# Substitutions in a minibinder against arsenate reductase

The target is arsenate reductase from Pseudomonadota.

Target sequence: MVAKTDDPATATIRGNHPGHNDGEGQAMTVTIYHNPGCGTSRAVLALIEEAGHKPVIIEYMKTPLTRPKLSGLLHRMNGSAQDLLRRKGPAYEQSGLDRPNLSEEEILTAILAEPALLNRPIVDTPLGVKLCRPAETVLAILPPAPVAENTN

Starting binder sequence: QLEDLLEEFFENAERWTDKDLERFLRKFDSLREFNRFMELVEDRMEEYGYYSPEYRRIFDRLLEYYLEYLRRYGREYLRELRRRRRRRRQ

Predicted starting complex, target first:
Amino acid sequence: MVAKTDDPATATIRGNHPGHNDGEGQAMTVTIYHNPGCGTSRAVLALIEEAGHKPVIIEYMKTPLTRPKLSGLLHRMNGSAQDLLRRKGPAYEQSGLDRPNLSEEEILTAILAEPALLNRPIVDTPLGVKLCRPAETVLAILPPAPVAENTN
Amino acid sequence: QLEDLLEEFFENAERWTDKDLERFLRKFDSLREFNRFMELVEDRMEEYGYYSPEYRRIFDRLLEYYLEYLRRYGREYLRELRRRRRRRRQ
């Protein structure tokens, strides 16, 4: 009886999921919460790939974050929910959020209801979570590349 | 100064050759200044650009050069970090 690590039928792994159930690669997972229509988001993705990573790409406009995920990112950023709110564009202008004293709960609830309100890109690595605006911010949290070029 | 650069960009960039664009990019003194310029371009594109294929083409062209600029700074930054780490480990 052969061990069953089979599934040769799927040549490409489905989706850009965090691959926690796929064995040993999870320690160096880089995830980007990405908007392909955003120049900064595209630049950050390019920097991640140029550094040798194959990131998990979450297009949050198509696959919105859950509240646990969004809250978790915020906690790991050690930041304020105020930083997560994108204060530009039609979604914000129509949101009614241009007022003082927004609570964290109001901000998170609004972002969950309308993903366009999420500031981007957010990058999550073993070294930290950051809102990468400007794009080079990502360089502070990129782990060593998984490719074996580590000849110091 | 950035406003003048924005006006120059939106008036001319569709007709720029690669040489013109390289000349334009040399007007920025720092990555910080270029990043601020890019944010202002994005703001203008969101006001006008989702409904204007011309502005989308202009932005996509600038994005290619933005990425090249970042790759240059990014590679230098990573090389510097690696040199410092090698000295510390020895």

All structures and binding effects described here are computed predictions, not measurements.

## R85G

Binder R85, in helix 4, has no consistent target contact. With glycine here, the candidate ranks level with the starting design, which remains the running best. Its binding pose is uncertain, so it offers little structural insight.

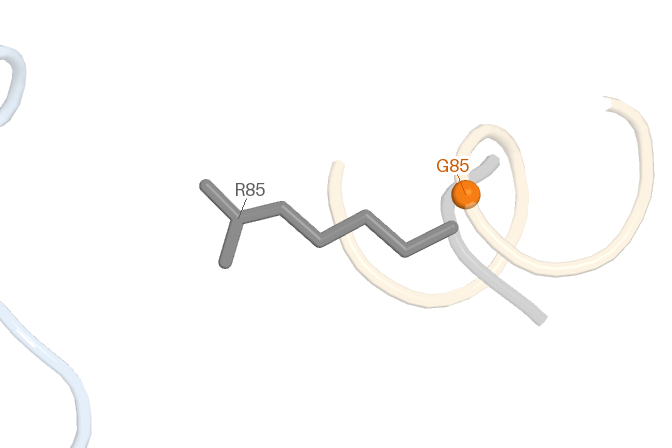
R85G overlaid on the earlier pose, with no target residue near enough to draw; close-ups show old side chains gray, new ones orange and target residues blue. These views use one predicted model apiece and draw its polar contacts as dashes; some don't hold up in repeat predictions, and the text doesn't count them.

## E42L

In helix 3, binder E42 hydrogen-bonds to the backbone of target G39 and forms a salt bridge with R133. Leucine is computed to be unfavorable. No reliable pose emerges, plausibly because a hydrocarbon side chain can make neither polar interaction.

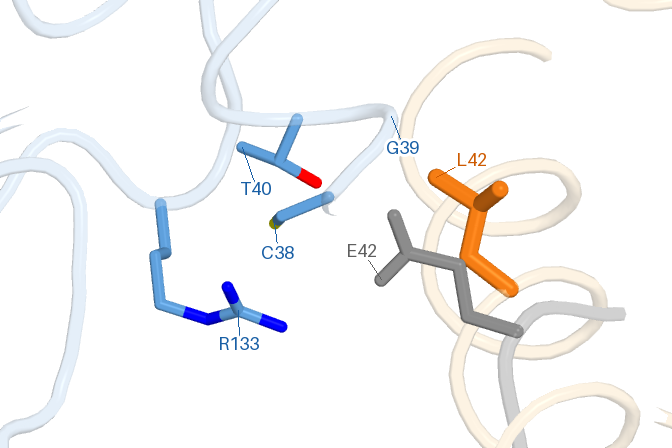
E42L with target C38, G39, T40 and R133.

## E42Q

Glutamine keeps the shape of binder E42 but removes the charge that pairs with target R133. The modelled interaction gets weaker. The pose is again unresolved, suggesting that the charge matters in this design.

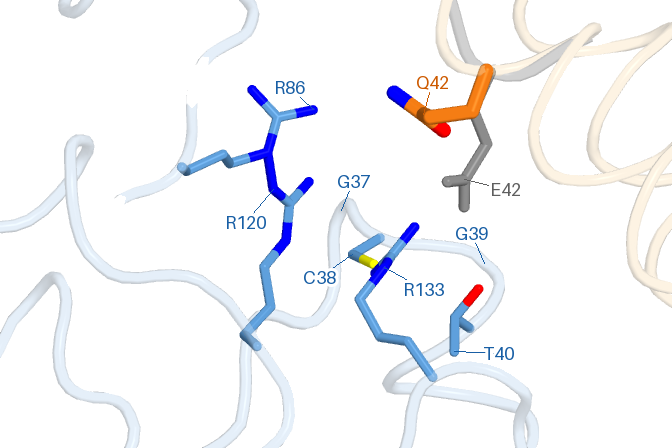
E42Q overlaid on the earlier pose, near target G39, T40 and R133.

## R75Y

Binder R75, in helix 4, forms a salt bridge with target E50. Tyrosine leaves the ranking essentially unchanged and is not kept. It only grazes E50, but binder L81 gains packing against target A140, which may offset the lost bridge.

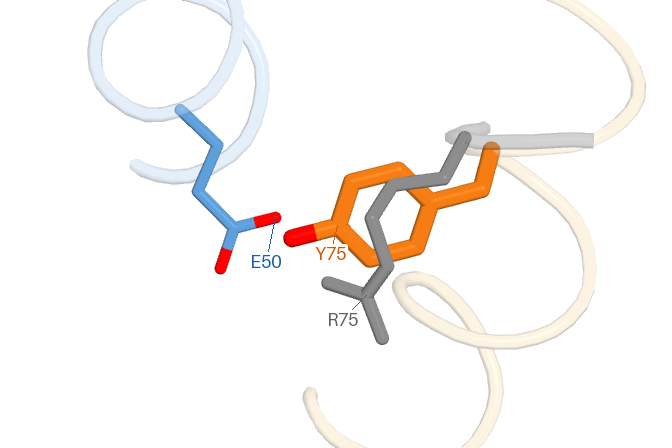
R75Y with target E50.

## Y66A

Binder Y66, in helix 4, rests against target A43. The alanine candidate ranks lower. It has no dependable pose, perhaps because a methyl group leaves too much space against the target helix.

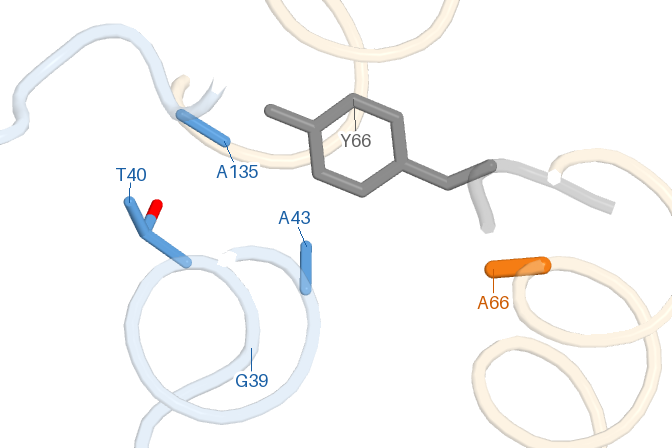
Y66A with target G39, T40, A43 and A135.

## R75L

Leucine replaces binder R75, the salt-bridge partner of target E50. The substitution is computed to be unfavorable, and the binder's placement becomes uncertain. Since tyrosine is tolerated, charge loss alone seems an insufficient explanation; the site may prefer a polar tip.

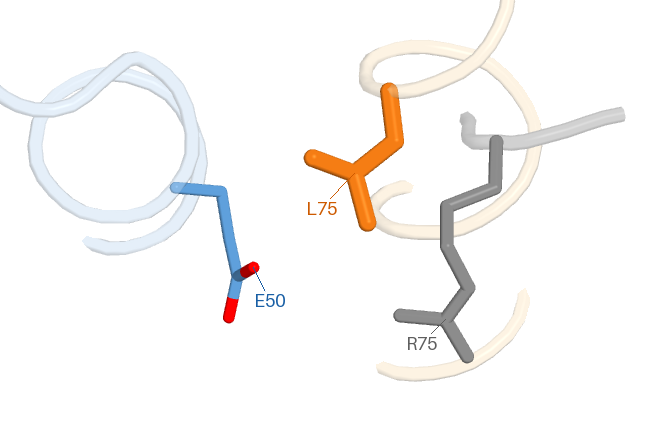
R75L with target E50.

## F59R and R86H

In binder helix 4, F59 brushes target G39 and R86 packs against target N152. Substituting both weakens the modelled interaction. No clear pose results. Arginine at 59 might be repelled by target R42, but the two effects cannot be separated.

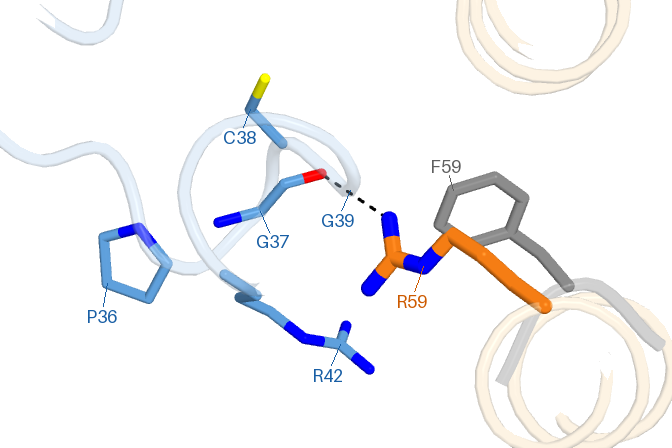
F59R with target G37, C38, G39 and R42.

## Y50N

Binder Y50 sits in a loop and has no persistent target contact. With asparagine, the candidate ranks far higher and becomes the running best. N50 makes no lasting contact either, while the pose shifts and binder Y66 loses its packing on target A43. The contacts do not explain the gain; an effect on loop conformation is possible.

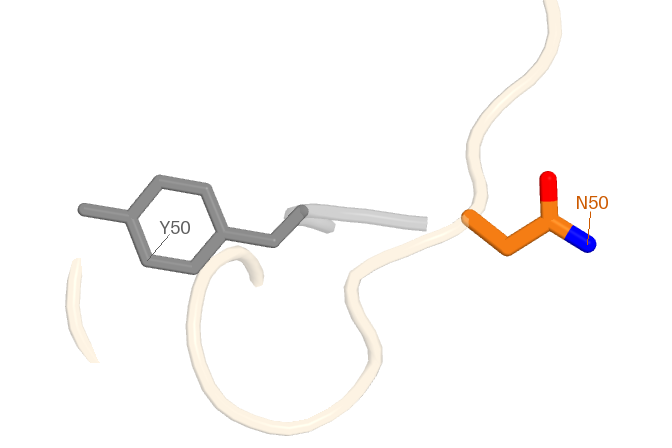
Y50N, with the old binder overlaid on the new pose and no target residue near enough to draw.

## G74A

Binder G74, in helix 4, lightly touches target L47 and L139. Alanine strengthens the modelled interaction and is carried forward. The pose shifts and A74 packs against L139. The methyl group probably fills a small hydrophobic gap, and alanine also suits a helix better than glycine.

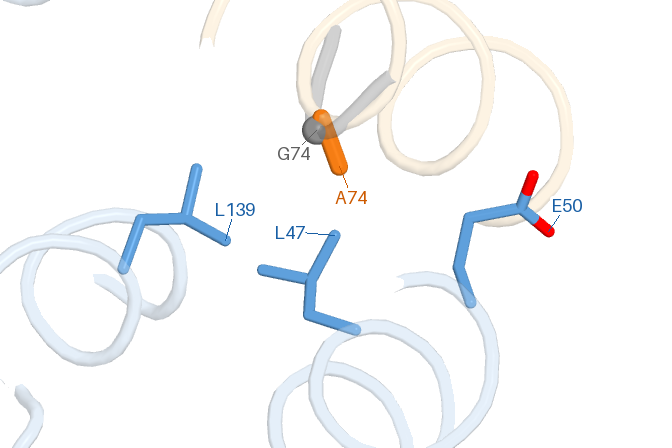
G74A with target L47, E50 and L139, the old binder overlaid on the new pose.

## L63V

Binder L63, in helix 4, now makes only slight contact with target R42. Valine is computed to be strongly unfavorable. The pose moves, yet V63 has the same marginal contact. The cause may lie within the binder, in altered packing or valine's low helix propensity.

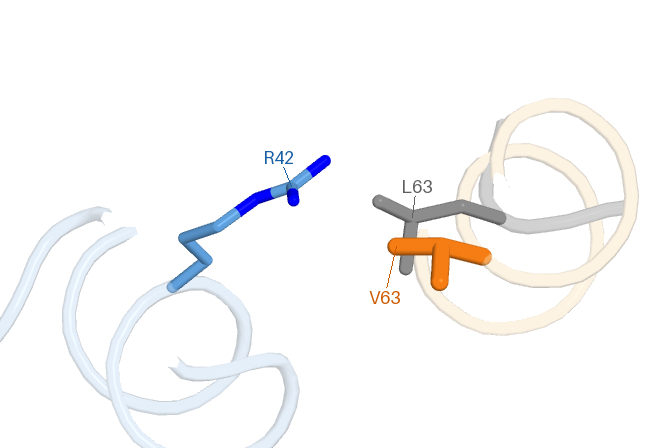
L63V with target R42.

## R85G in the Y50N/G74A background

Binder R85 now grazes target P144. Glycine makes no appreciable difference to the ranking, and the running best stands. The contact disappears and the pose shifts, suggesting that this side chain contributes little.

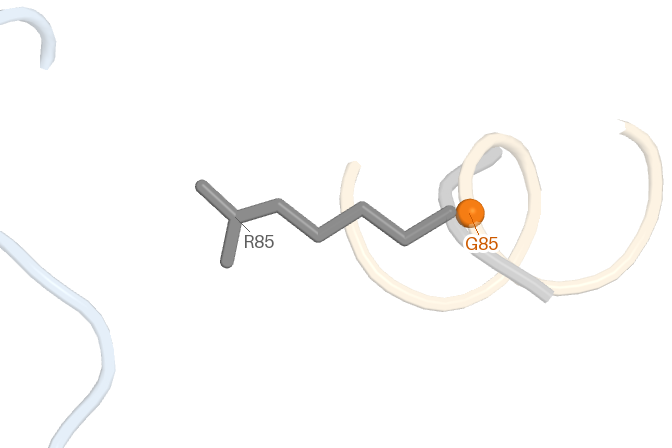
R85G, with the old binder overlaid on the new pose and no target residue near enough to draw.

## S30L and A74L

Binder S30 is a loop residue without regular target contact, whereas A74 packs against target L139. With leucine at both, the candidate ranks lower. L30 stays unengaged, and L74 meets target L47, E50 and A51 in a shifted pose.

Binder E42 and E46 gain salt bridges to target R133 and R120, and F59 packs on G39. However, binder Y73 loses target L139 and R75 loses E50. Bulk at 74 may displace these neighbors, although S30L could contribute.

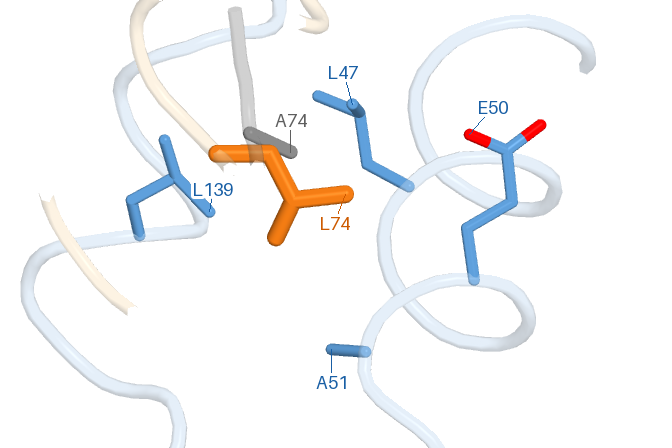
A74L with target L47, E50, A51 and L139.

## Y66W and L67I

In the running best, binder Y66 skims target A43 and L67 packs against it. Together, the substitutions are computed to be favorable, giving a new running best. The pose shifts: W66 covers target G39, T40 and A43, I67 contacts R42 and A43, and binder R71 gains a salt bridge to target E50. The broad indole plausibly suits this patch of small residues, but neither substitution can be credited alone.

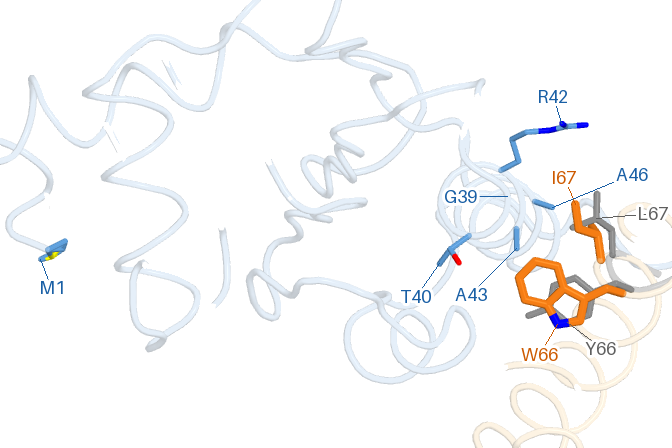
Y66W and L67I with target G39, T40, R42, A43 and A46.

## N35F and R85N

Binder N35, in helix 3, packs against target P134 and hydrogen-bonds to E136, while R85 brushes P144. The modelled interaction gets weaker with this pair. F35 only grazes E136, and N85 has no stable contact.

Binder L31 also loses target E136, E42 trades C38 for contacts with G39 and T40, and D43 gains a bridge to R133. Because position 85 tolerates glycine, the lost hydrogen bond at 35 is the likelier cause, though it is not isolated.

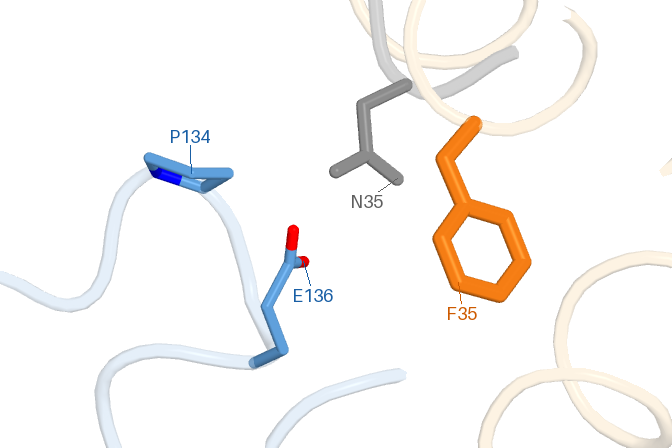
N35F with target P134 and E136.

## L63W

Binder L63 lies in light contact with target G39 and R42. Tryptophan ranks lower. It adds no contact, and binder W66 loses its packing on target T40. With valine also unfavorable, this position appears to need leucine's particular size and shape.

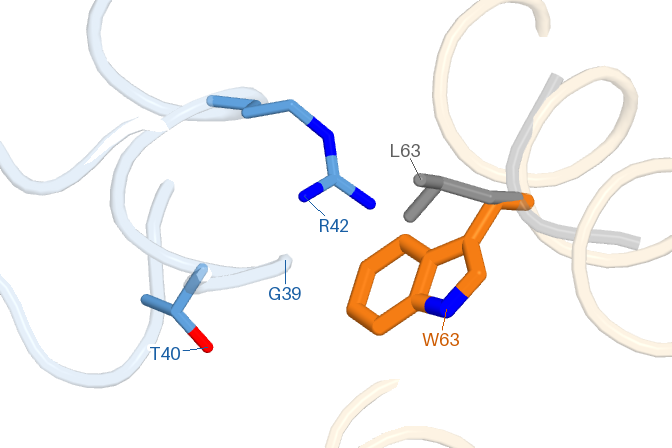
L63W with target G39, T40 and R42.

## A74I

Binder A74 sits against target L139. With isoleucine, the modelled interaction becomes much weaker. I74 reaches target L47 and E50 as well as L139, and binder E46 gains a bridge to R120, but binder L31 loses target E136. Despite its extra contacts, the branched side chain probably crowds a space suited to a methyl group.

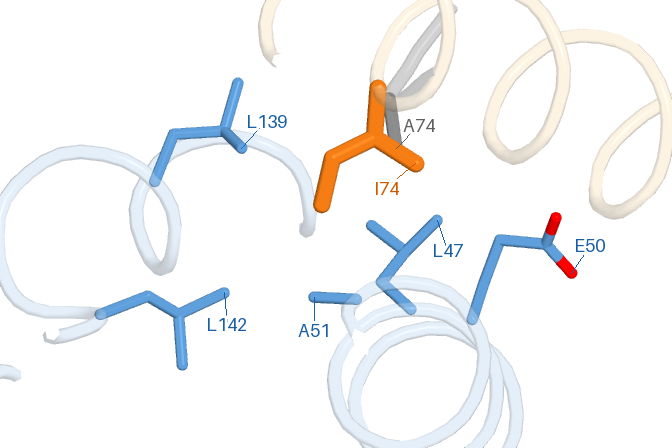
A74I with target L47, E50, A51, L139 and L142.

## D43E

Binder D43, in helix 3, forms salt bridges with target R86 and K88 and packs against K88. The glutamate candidate ranks about equally and is not adopted. E43 keeps both K88 interactions but loses R86, suggesting that one bridge suffices here.

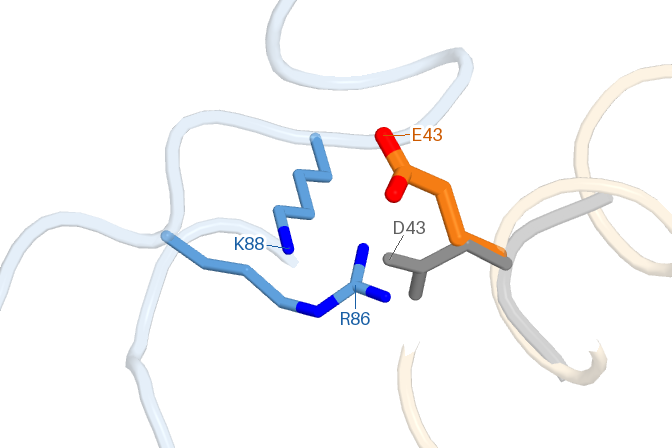
D43E with target R86 and K88.

## E42Q and R85Q

Binder E42 now packs against target C38 and hydrogen-bonds to the G39 backbone, while R85 skims P144. Glutamine at both is computed to be neutral, so the running best is retained. Q42 packs on G39 and hydrogen-bonds to the G39 and T40 backbone, Q85 has no consistent contact, and binder E46 gains a bridge to target R120.

Unlike in the starting design, E42 has no bridge to target R133 to lose, which may explain why glutamine is tolerated in this pair.

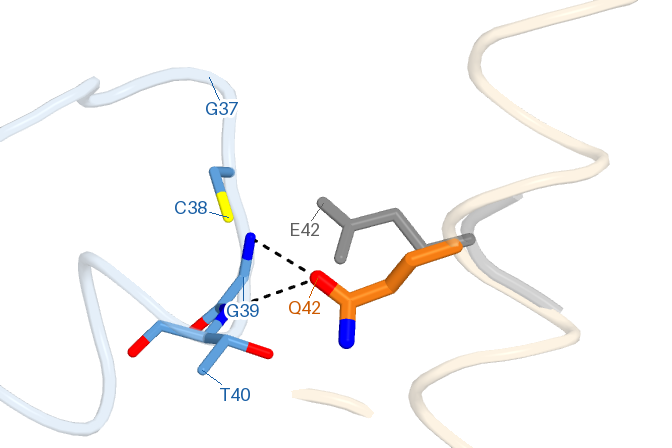
E42Q with target G37, C38, G39 and T40.

## Final design

The best design overall carries Y50N, Y66W, L67I and G74A. It ranks far higher than the start, and its interface is predicted with confidence.

Final binder sequence: QLEDLLEEFFENAERWTDKDLERFLRKFDSLREFNRFMELVEDRMEEYGNYSPEYRRIFDRLLEYWIEYLRRYAREYLRELRRRRRRRRQ

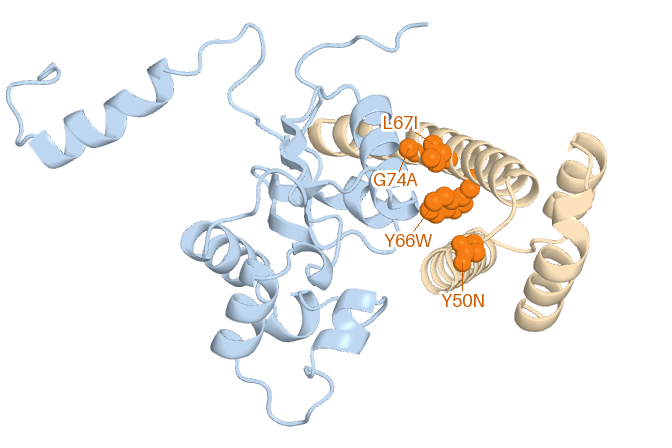
The final complex, with the target pale blue, the binder pale orange and substituted side chains as orange spheres.

## What the predictions favor

Along binder helix 3, the predictions favor polar and acidic side chains. E39, D43 and E46 pair with the target's basic R86, K88 and R133, and position 43 accepts either acid. Position 42 suits a hydrogen-bonding partner for the target G39 backbone, with charge apparently important when it also bridges R133. N35 provides a hydrogen bond to target E136.

Along binder helix 4, they favor closely fitted hydrophobic packing. W66 and I67 together cover the patch around target A43, L70 meets L47, and Y73, A74 and Y77 gather at L139. Position 74 does best with alanine and position 63 with leucine. Binder R71 and R75 complement target E50, although 75 tolerates tyrosine.

Away from the contacts, asparagine is strongly preferred to tyrosine at binder position 50, while 85 appears permissive. The predictions argue against leucine at 42 or 75, alanine at 66, valine or tryptophan at 63, bulky residues at 74 and, less certainly, phenylalanine at 35.